# Editing a nanobody against an anticodon-binding domain-containing protein

The target, an anticodon-binding domain-containing protein from Rhodobacterales (possibly one domain of it): MAQMTAALVREQGVTFAVVIVKNHVVQSQQQSTATIRAVSASLGCPLVVLMGETNKQLRGNRSDVVRFVANLNPARLPWKKWTV

The starting binder, a nanobody: QVQLQESGGGLVQAGGSLRLSCKASGIIFSRYRMTWYRQAPGKERELVALISRGGNTATVDSVKGRFTISRDNVQNTVYLEMNNLKPEDTAVYYCNAITDYGEEDYWGQGTQVTVSS

In silico complex, binder last:
């Protein structure tokens, strides 16, 4: 049983998840890739953006979605704590 | 002519249980993520639980350990088992069916759940 803080967002017909992770996860390509796959499976959402909890660094599996998230105010996202 | 029909709502005392059902027609049910939302009067609609096409589940922390989502792809039905109900769970509960990328997004009419103290 794992918990995560995530926002499921729908924007202009595209659905994606933004997930808060520890900074070291977004700093590692290997850990980011593994985490994106795990989150995608858990939420049933193929598009995932990871955000480092303090450094706010972004990694994701689709560059246009990552760029869109980079231009948002994170405080306005619909964050929820999830148990998976 | 997609139709999602919720049922199982009602009035229950705190600590009680309800099971909500949402039966789908007009879609290939196994292709959809199913989600339960709820909306209390004067509040925004919020996600409660989801179940992926493959049966993976996620629930919001406020209902952790009390609510369980499940699906039956033979009966084209998604369920929300609600235990240890609290007055703050009072809301209209909505069933949602959505494709992986959000191309199709369907909603039921909702079922009222009222939890008295």
């Amino acid at each position: 049983m794992a918990q995560m803080t995530a926002a499921l967002v729908r924007e202009q017909g595209v659905t994606f998840a933004v997930v808060i992770v520890k900074n070291h996860v977004v700093q590692s390509q290997q850990q980011s890739t593994a985490t994106i796959r795990a989150v995608s499976a858990s939420l049933g959402c193929p598009l995932v953006v990871l955000m480092g909890e303090t450094n706010k660094q972004l990694r994701g599996n689709r560059s246009d979605v990552v760029r869109f998230v980079a231009n948002l105010n994170p405080a306005r996202l619909p964050w929820k704590k999830w148990t998976v | 002519q997609v139709q999602l029909q919720e049922s199982g709502g009602g009035l229950v005392q705190a600590g009680g249980s309800l099971r909500l059902s949402c039966k789908a027609s007009g879609i290939i049910f196994s292709r959809y993520r199913m989600t339960w939302y709820r909306q209390a009067p004067g509040k925004e609609r919020e996600l409660v639980a989801l179940i992926s096409r493959g049966g993976n589940t996620a629930t919001v922390d406020s209902v952790k350990g009390r609510f369980t989502i499940s699906r039956d792809n033979v009966q084209n039905t998604v369920y929300l088992e609600m235990n240890n109900l609290k007055p703050e769970d009072t809301a209209v509960y909505y069933c949602n069916a959505i494709t992986d990328y959000g191309e199709e997004d369907y909603w039921g009419q909702g079922t009222q759940v009222t939890v008295s103290s």

The target site spans strand residues including Arg10, Thr15, Leu47 and Lys80 to Thr83, the helical Ala41 to Leu43, and the loop from Gly44 to Pro46. The nanobody meets it with all three CDR loops and part of its framework. Numbering is sequential along each chain, not by an antibody scheme.

All structures and binding outcomes here are computed, and none is measured in the laboratory. Every trial edits the binder and is compared with the working design, the best so far.

## Trial 1

Binder Tyr101, in CDR3, rests on target Pro46 and Leu47 and forms a backbone-to-backbone hydrogen bond with target Thr15. What does p.Tyr101Trp do?

Prediction: The variant is inferior by the score. It has no reliable placement, perhaps because the larger indole fits this surface less well.

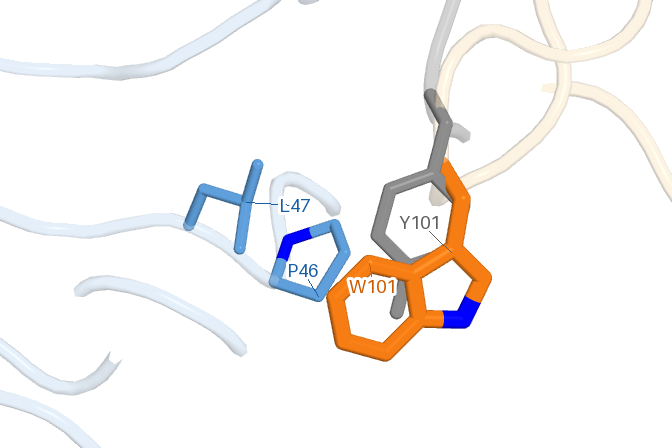
Binder edit p.Tyr101Trp beside target Pro46 and Leu47, with the old side chain gray, the new one orange and target residues blue. Each close-up shows one of several predicted models, with close polar atoms joined by dashes; some don't hold up in repeat predictions, and the text doesn't count them.

## Trial 2

Asn56, in CDR2, hydrogen-bonds to the backbone of target Ala41 and touches Ser42, while the backbone of Gly102, in CDR3, bonds to target Arg10. How does p.Asn56Thr with p.Gly102Met fare?

Prediction: The modelled interface deteriorates, and the binding position becomes uncertain. Threonine may fall short of target Ala41, or methionine may crowd CDR3.

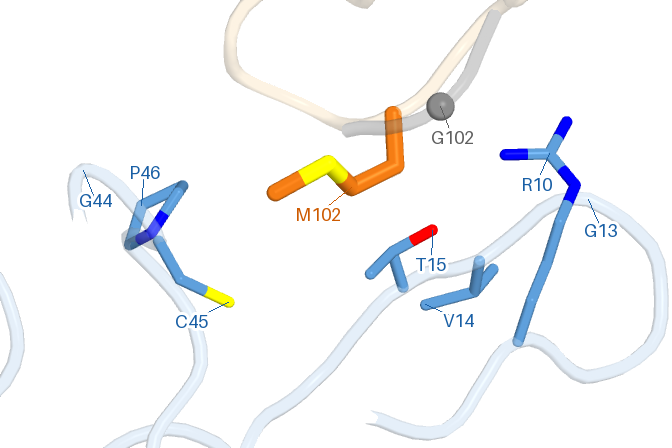
Edit p.Gly102Met near target Arg10, Thr15 and Pro46.

## Trial 3

Tyr101 lies on target Pro46 and Leu47, and Gly102 bonds to target Arg10. What follows from p.Tyr101Trp plus p.Gly102Ser?

Prediction: By the model, this variant is less likely to bind. No dependable pose emerges. Tryptophan is already unfavorable alone, so serine's effect is unclear.

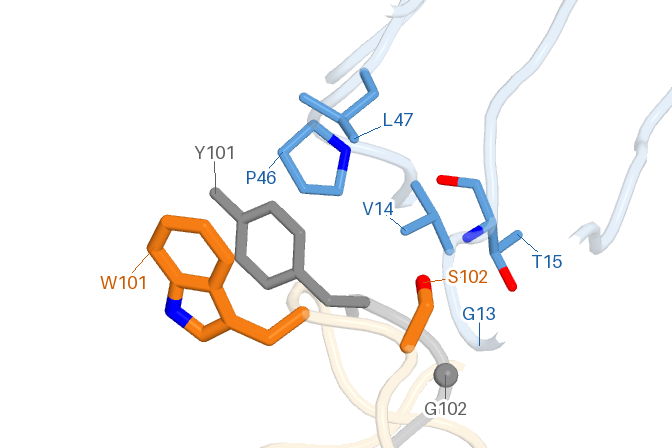
Edits p.Tyr101Trp and p.Gly102Ser near target Thr15, Pro46 and Leu47.

## Trial 4

Thr59, in CDR2, pairs its backbone with target Thr83, as Tyr101 does with target Thr15. What happens with p.Thr59Phe and p.Tyr101His?

Prediction: The pair is far inferior by the score. Its placement is unreliable. The smaller, more polar histidine may cover target Pro46 and Leu47 poorly, though phenylalanine could share the blame.

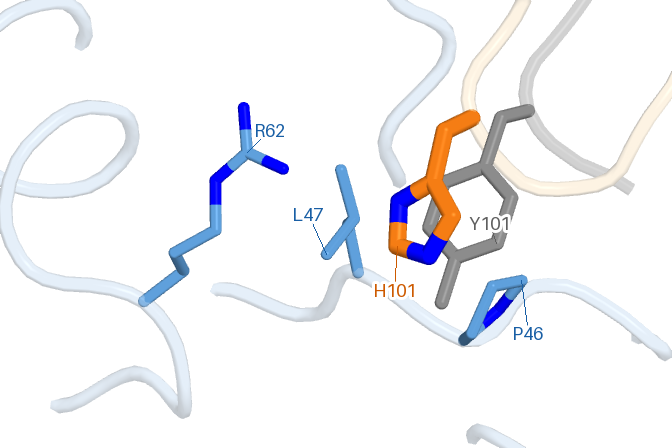
Edit p.Tyr101His with target Pro46, Leu47 and Arg62.

## Trial 5

In CDR3, Asp100 leans on target Pro46, and Gly102 bonds to target Arg10. What comes of p.Asp100Val with p.Gly102Pro?

Prediction: The modelled interface deteriorates sharply, leaving no trustworthy pose. Proline restricts the backbone and lacks an amide hydrogen, while valine removes a charge; either could upset the loop.

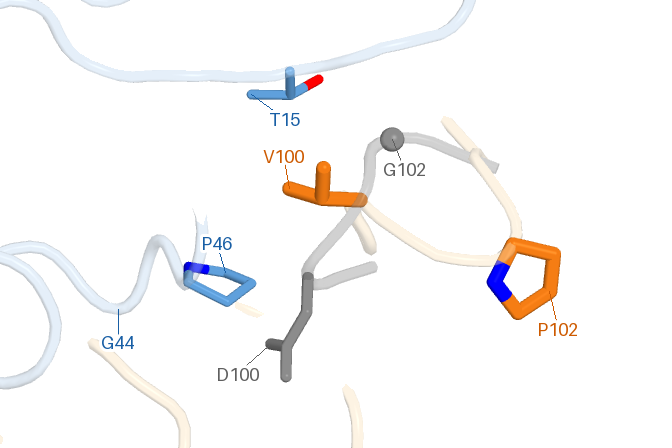
Edits p.Asp100Val and p.Gly102Pro, overlaid on the earlier pose, near target Thr15, Gly44 and Pro46.

## Trial 6

Asp100 and Gly102 contact target Pro46 and Arg10, respectively. How do p.Asp100Phe and p.Gly102Thr compare?

Prediction: Binding is less likely, by the model, and the arrangement is uncertain. Both edits add bulk, which this stretch of CDR3 may accommodate poorly.

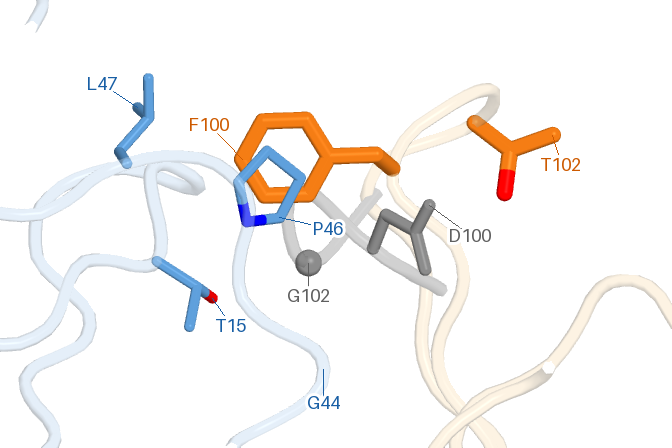
Edits p.Asp100Phe and p.Gly102Thr near target Thr15, Pro46 and Leu47.

## Trial 7

Ile28, in CDR1, has no persistent target contact, and Asp100 touches target Pro46. What do p.Ile28Thr and p.Asp100Glu bring?

Prediction: The variant is superior by the score and becomes the working design. Glu100 keeps the charge and the contact with target Pro46, while Thr28 makes no lasting contact. The contacts do not explain the gain, and neither edit can be singled out.

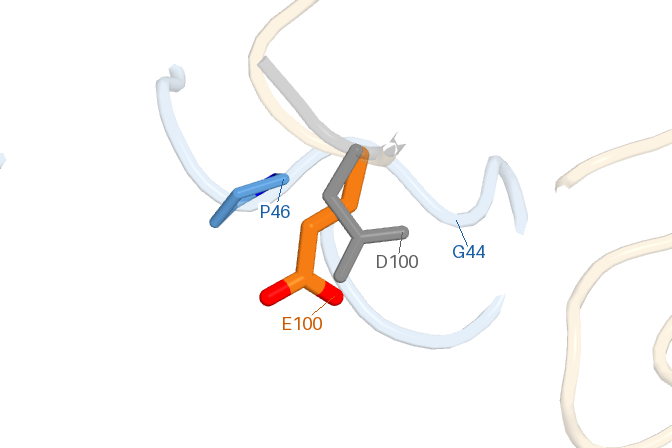
Edit p.Asp100Glu beside target Gly44 and Pro46.

## Trial 8

Ser52, in CDR2, only grazes target Ala41 and Gly44. What is the effect of p.Ser52Thr?

Prediction: The modelled interface improves, and the edit joins the working design. Thr52 sits against target Leu43 and Gly44. Its extra methyl group probably fills a small space at the helix end while the hydroxyl is retained.

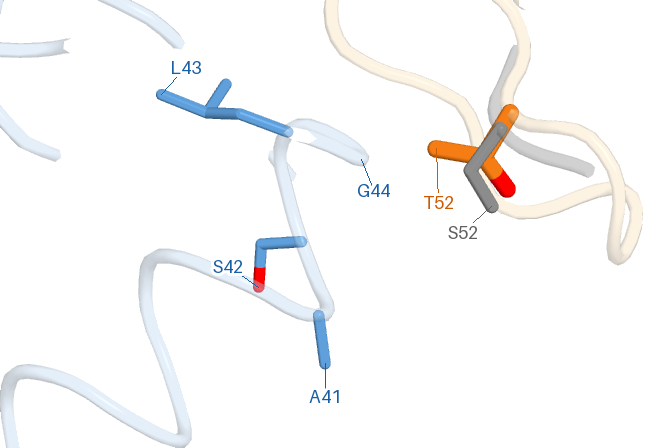
Edit p.Ser52Thr beside target Ala41 to Gly44.

## Trial 9

Arg33, in CDR1, hydrogen-bonds to the backbone of target Gly44, and Ile98, in CDR3, brushes target Arg10 and Thr15. What results from p.Arg33Glu with p.Ile98Val?

Prediction: The model finds this variant much less likely to bind. It has no convincing pose. Glutamate cannot replace arginine as a donor to a backbone carbonyl, a plausible cause, although valine is not tested separately.

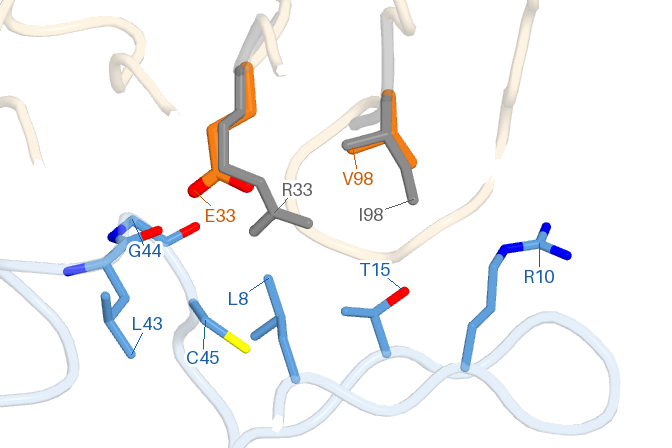
Edits p.Arg33Glu and p.Ile98Val, overlaid on the earlier pose, near target Arg10, Thr15 and Gly44.

## Trial 10

Thr59 pairs with the backbone of target Thr83, and Glu103, in CDR3, just reaches target Gly13. How does p.Thr59Gln with p.Glu103Thr fare?

Prediction: By the score, the variant is inferior. Gln59 keeps the backbone bond, and Thr103 skims target Arg10 and Gly13. The contacts reveal no clear cause, though removing a negative charge near that arginine might matter.

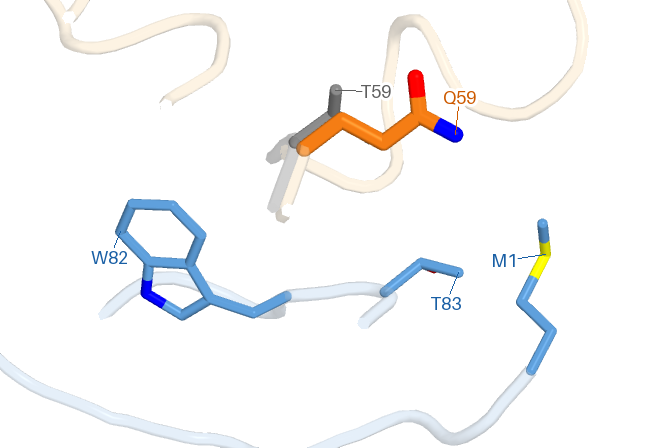
Edit p.Thr59Gln with target Met1, Trp82 and Thr83.

## Trial 11

Thr59 bonds to target Thr83, while Asp105, in CDR3, lies against target Arg10 in a salt bridge. What do p.Thr59Trp and p.Asp105Glu do?

Prediction: The modelled interface deteriorates. Trp59 keeps its bond and adds packing on target Thr83, and Glu105 preserves the salt bridge. However, binder Leu47 loses target Leu8 and binder Val60 loses target Trp82, suggesting that the larger side chains shift the framework.

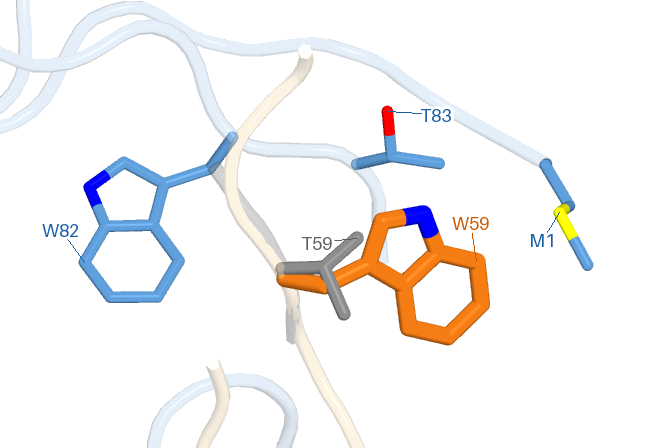
Edit p.Thr59Trp with target Met1, Trp82 and Thr83.

## Trial 12

In the present working design, Tyr101 still bonds to target Thr15 and covers Pro46 and Leu47. What does p.Tyr101Trp do here?

Prediction: It leaves the nanobody less likely to bind, by the model. Trp101 touches target Pro46 and Leu47, but the bond to Thr15 disappears. The bigger ring probably pulls the binder's backbone out of alignment.

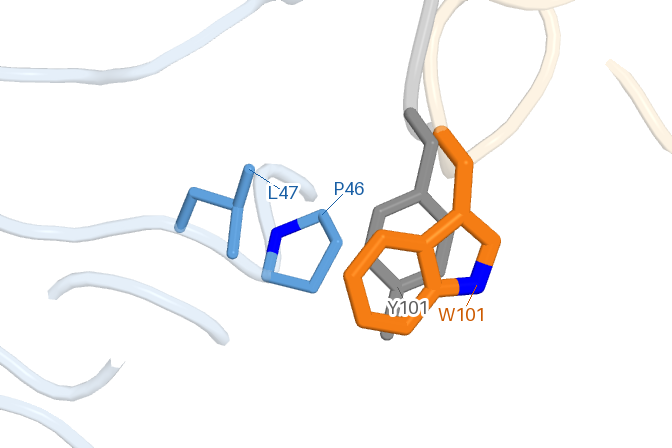
Edit p.Tyr101Trp beside target Pro46 and Leu47.

## Trial 13

Leu50, in CDR2, nestles against target Leu43 and Trp82, and Tyr101 against target Pro46 and Leu47. What follows from p.Leu50Trp and p.Tyr101Ile?

Prediction: The result is far inferior by the score, with no reliable pose. Tryptophan may overfill leucine's space, and branched isoleucine may be a poor substitute for a flat ring.

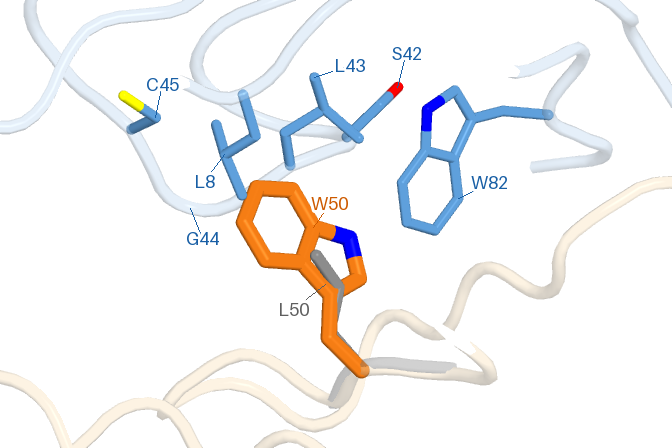
Edit p.Leu50Trp, overlaid on the earlier pose, near target Leu8, Leu43 and Trp82.

## Trial 14

Gly102 contacts target Arg10 through its backbone. What happens with p.Gly102Tyr alone?

Prediction: The modelled interface deteriorates severely, and the nanobody cannot be placed with confidence. Every replacement tried here accompanies a loss, even serine, suggesting that the loop needs glycine's small size or backbone freedom.

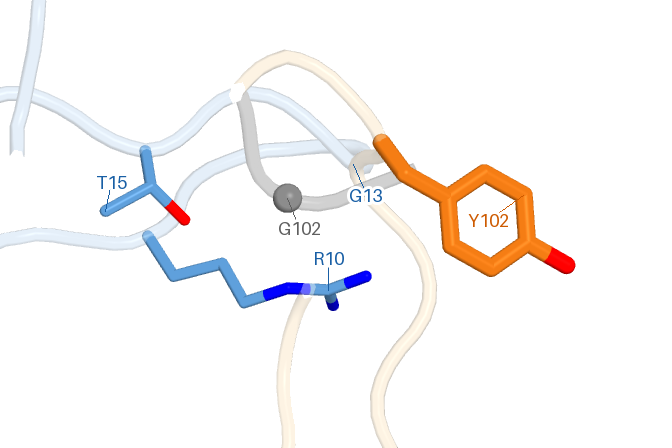
Edit p.Gly102Tyr, overlaid on the earlier pose, near target Arg10, Gly13 and Thr15.

## Trial 15

Ile98 lightly touches target Arg10 and Thr15, and Glu100 rests on target Pro46. What comes of p.Ile98Gln with p.Glu100Asp?

Prediction: By the model, the variant is much more likely to bind, and both edits enter the working design. Gln98 hydrogen-bonds to target Thr15, and the restored Asp100 still touches target Pro46, although binder Val60 loses target Trp82. An amide plausibly suits this polar spot better than isoleucine, but the two edits are not separated.

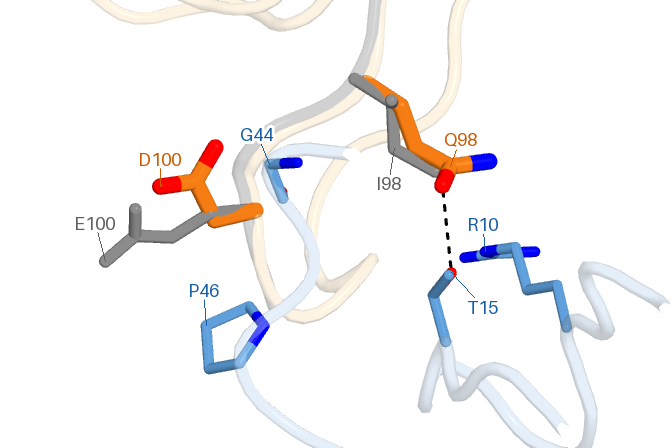
Edits p.Ile98Gln and p.Glu100Asp near target Arg10, Thr15 and Pro46.

## Trial 16

Leu50 contacts target Leu43 and Trp82, and Thr59 pairs with target Thr83. How do p.Leu50Phe and p.Thr59Tyr fare?

Prediction: The score puts this pair far below the working design. Its pose is uncertain. As in trial 13, a ring at position 50 may be too bulky, though a second edit again clouds the cause.

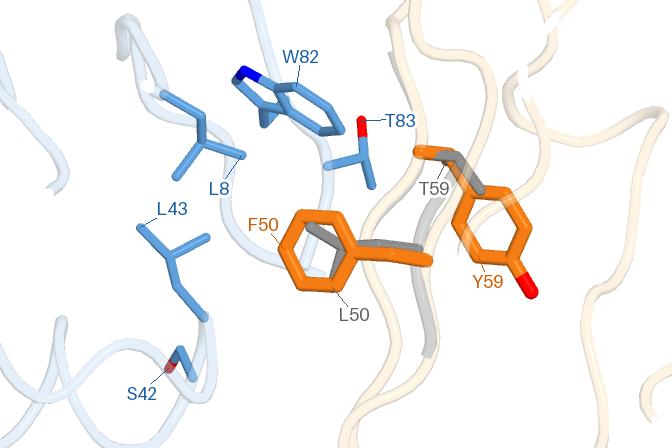
Edits p.Leu50Phe and p.Thr59Tyr near target Leu43, Trp82 and Thr83.

## Trial 17

Thr59 and Tyr101 make backbone bonds with target Thr83 and Thr15, and the tyrosine also covers target Pro46 and Leu47. What do p.Thr59Asn and p.Tyr101Ser do?

Prediction: The modelled interface deteriorates greatly. Both backbone bonds survive, but Ser101 no longer reaches target Pro46 or Leu47. Losing that nonpolar packing is a likely cause, though asparagine may contribute.

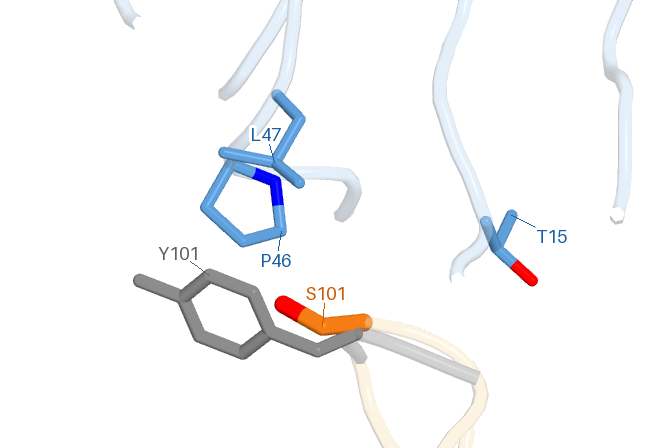
Edit p.Tyr101Ser with target Thr15, Pro46 and Leu47.

## Trial 18

Asp105 lies against target Arg10 and forms a salt bridge with it. What is the effect of p.Asp105Thr?

Prediction: The variant is far inferior by the score. Thr105 still touches target Arg10, but its neutral side chain cannot form the salt bridge. The charge therefore seems to matter more than mere contact.

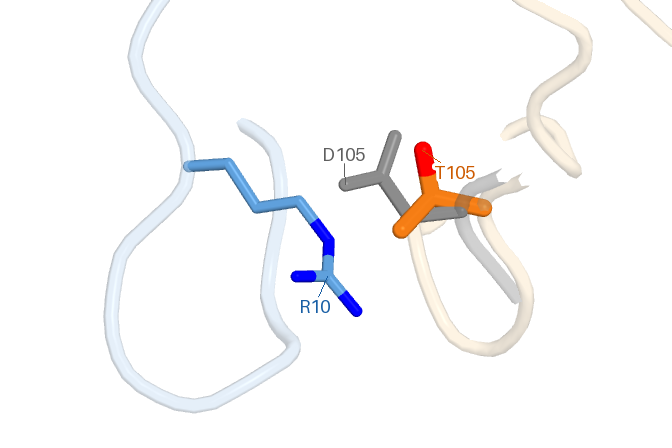
Edit p.Asp105Thr beside target Arg10.

## Trial 19

Arg33 bonds to the backbone of target Gly44, and Tyr101 engages target Thr15, Pro46 and Leu47. What results from p.Arg33Ile with p.Tyr101Trp?

Prediction: Binding becomes much less likely, by the model, and no dependable pose remains. Isoleucine's side chain cannot hydrogen-bond, which probably compounds the cost tryptophan shows in earlier designs.

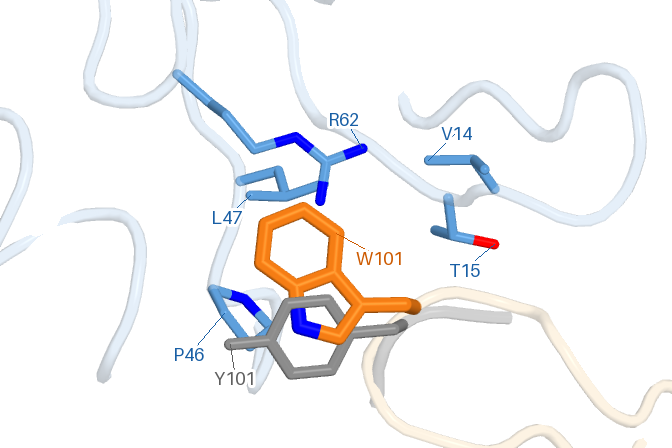
Edit p.Tyr101Trp, overlaid on the earlier pose, near target Thr15, Pro46 and Leu47.

## The final design

The best design comes from trial 15 and differs from the start by p.Ile28Thr, p.Ser52Thr and p.Ile98Gln. It is far superior to the start by the score, and its interface is predicted with confidence.

Final sequence: QVQLQESGGGLVQAGGSLRLSCKASGITFSRYRMTWYRQAPGKERELVALITRGGNTATVDSVKGRFTISRDNVQNTVYLEMNNLKPEDTAVYYCNAQTDYGEEDYWGQGTQVTVSS

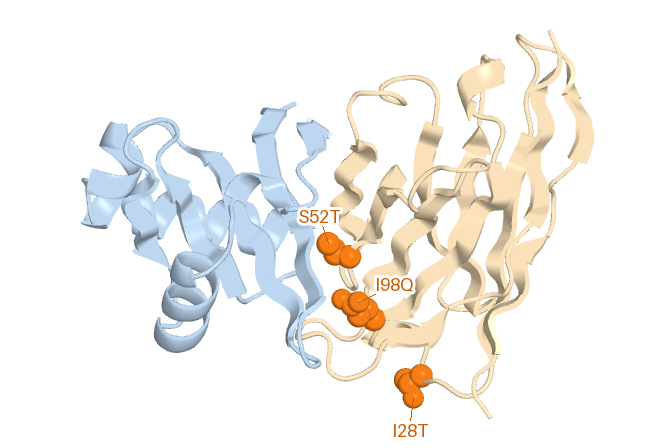
The whole final complex, with the target pale blue, the binder pale orange and side chains that differ from the start as orange spheres.

## What this target wants

In CDR3, the predictions favor a negative charge at binder position 105 for target Arg10, tyrosine at 101 over target Pro46 and Leu47, and glycine at 102. The best design also offers a hydrogen-bonding Gln98 to target Thr15. Both acids appear workable at position 100.

Around the target's helix end, they favor a small, branched Thr52 against target Leu43 and Gly44. Paired edits give weaker support for keeping the binder's hydrogen-bond donors Arg33 and Asn56, and its medium-sized, nonpolar Leu50.

Along target Lys80 to Thr83, binder Thr59 and Asp61 supply backbone pairing, and no variant replacing Thr59 comes out ahead. Binder Glu46 forms a salt bridge with target Lys80, and binder Leu47 and Ala58 rest on target Trp82; these three and Asp61 are untested.

The predictions argue against neutralizing position 105, adding a side chain at 102, or swapping Tyr101 for a larger or smaller residue. More tentatively, they discourage aromatic bulk at 50 or 59 and removing Arg33.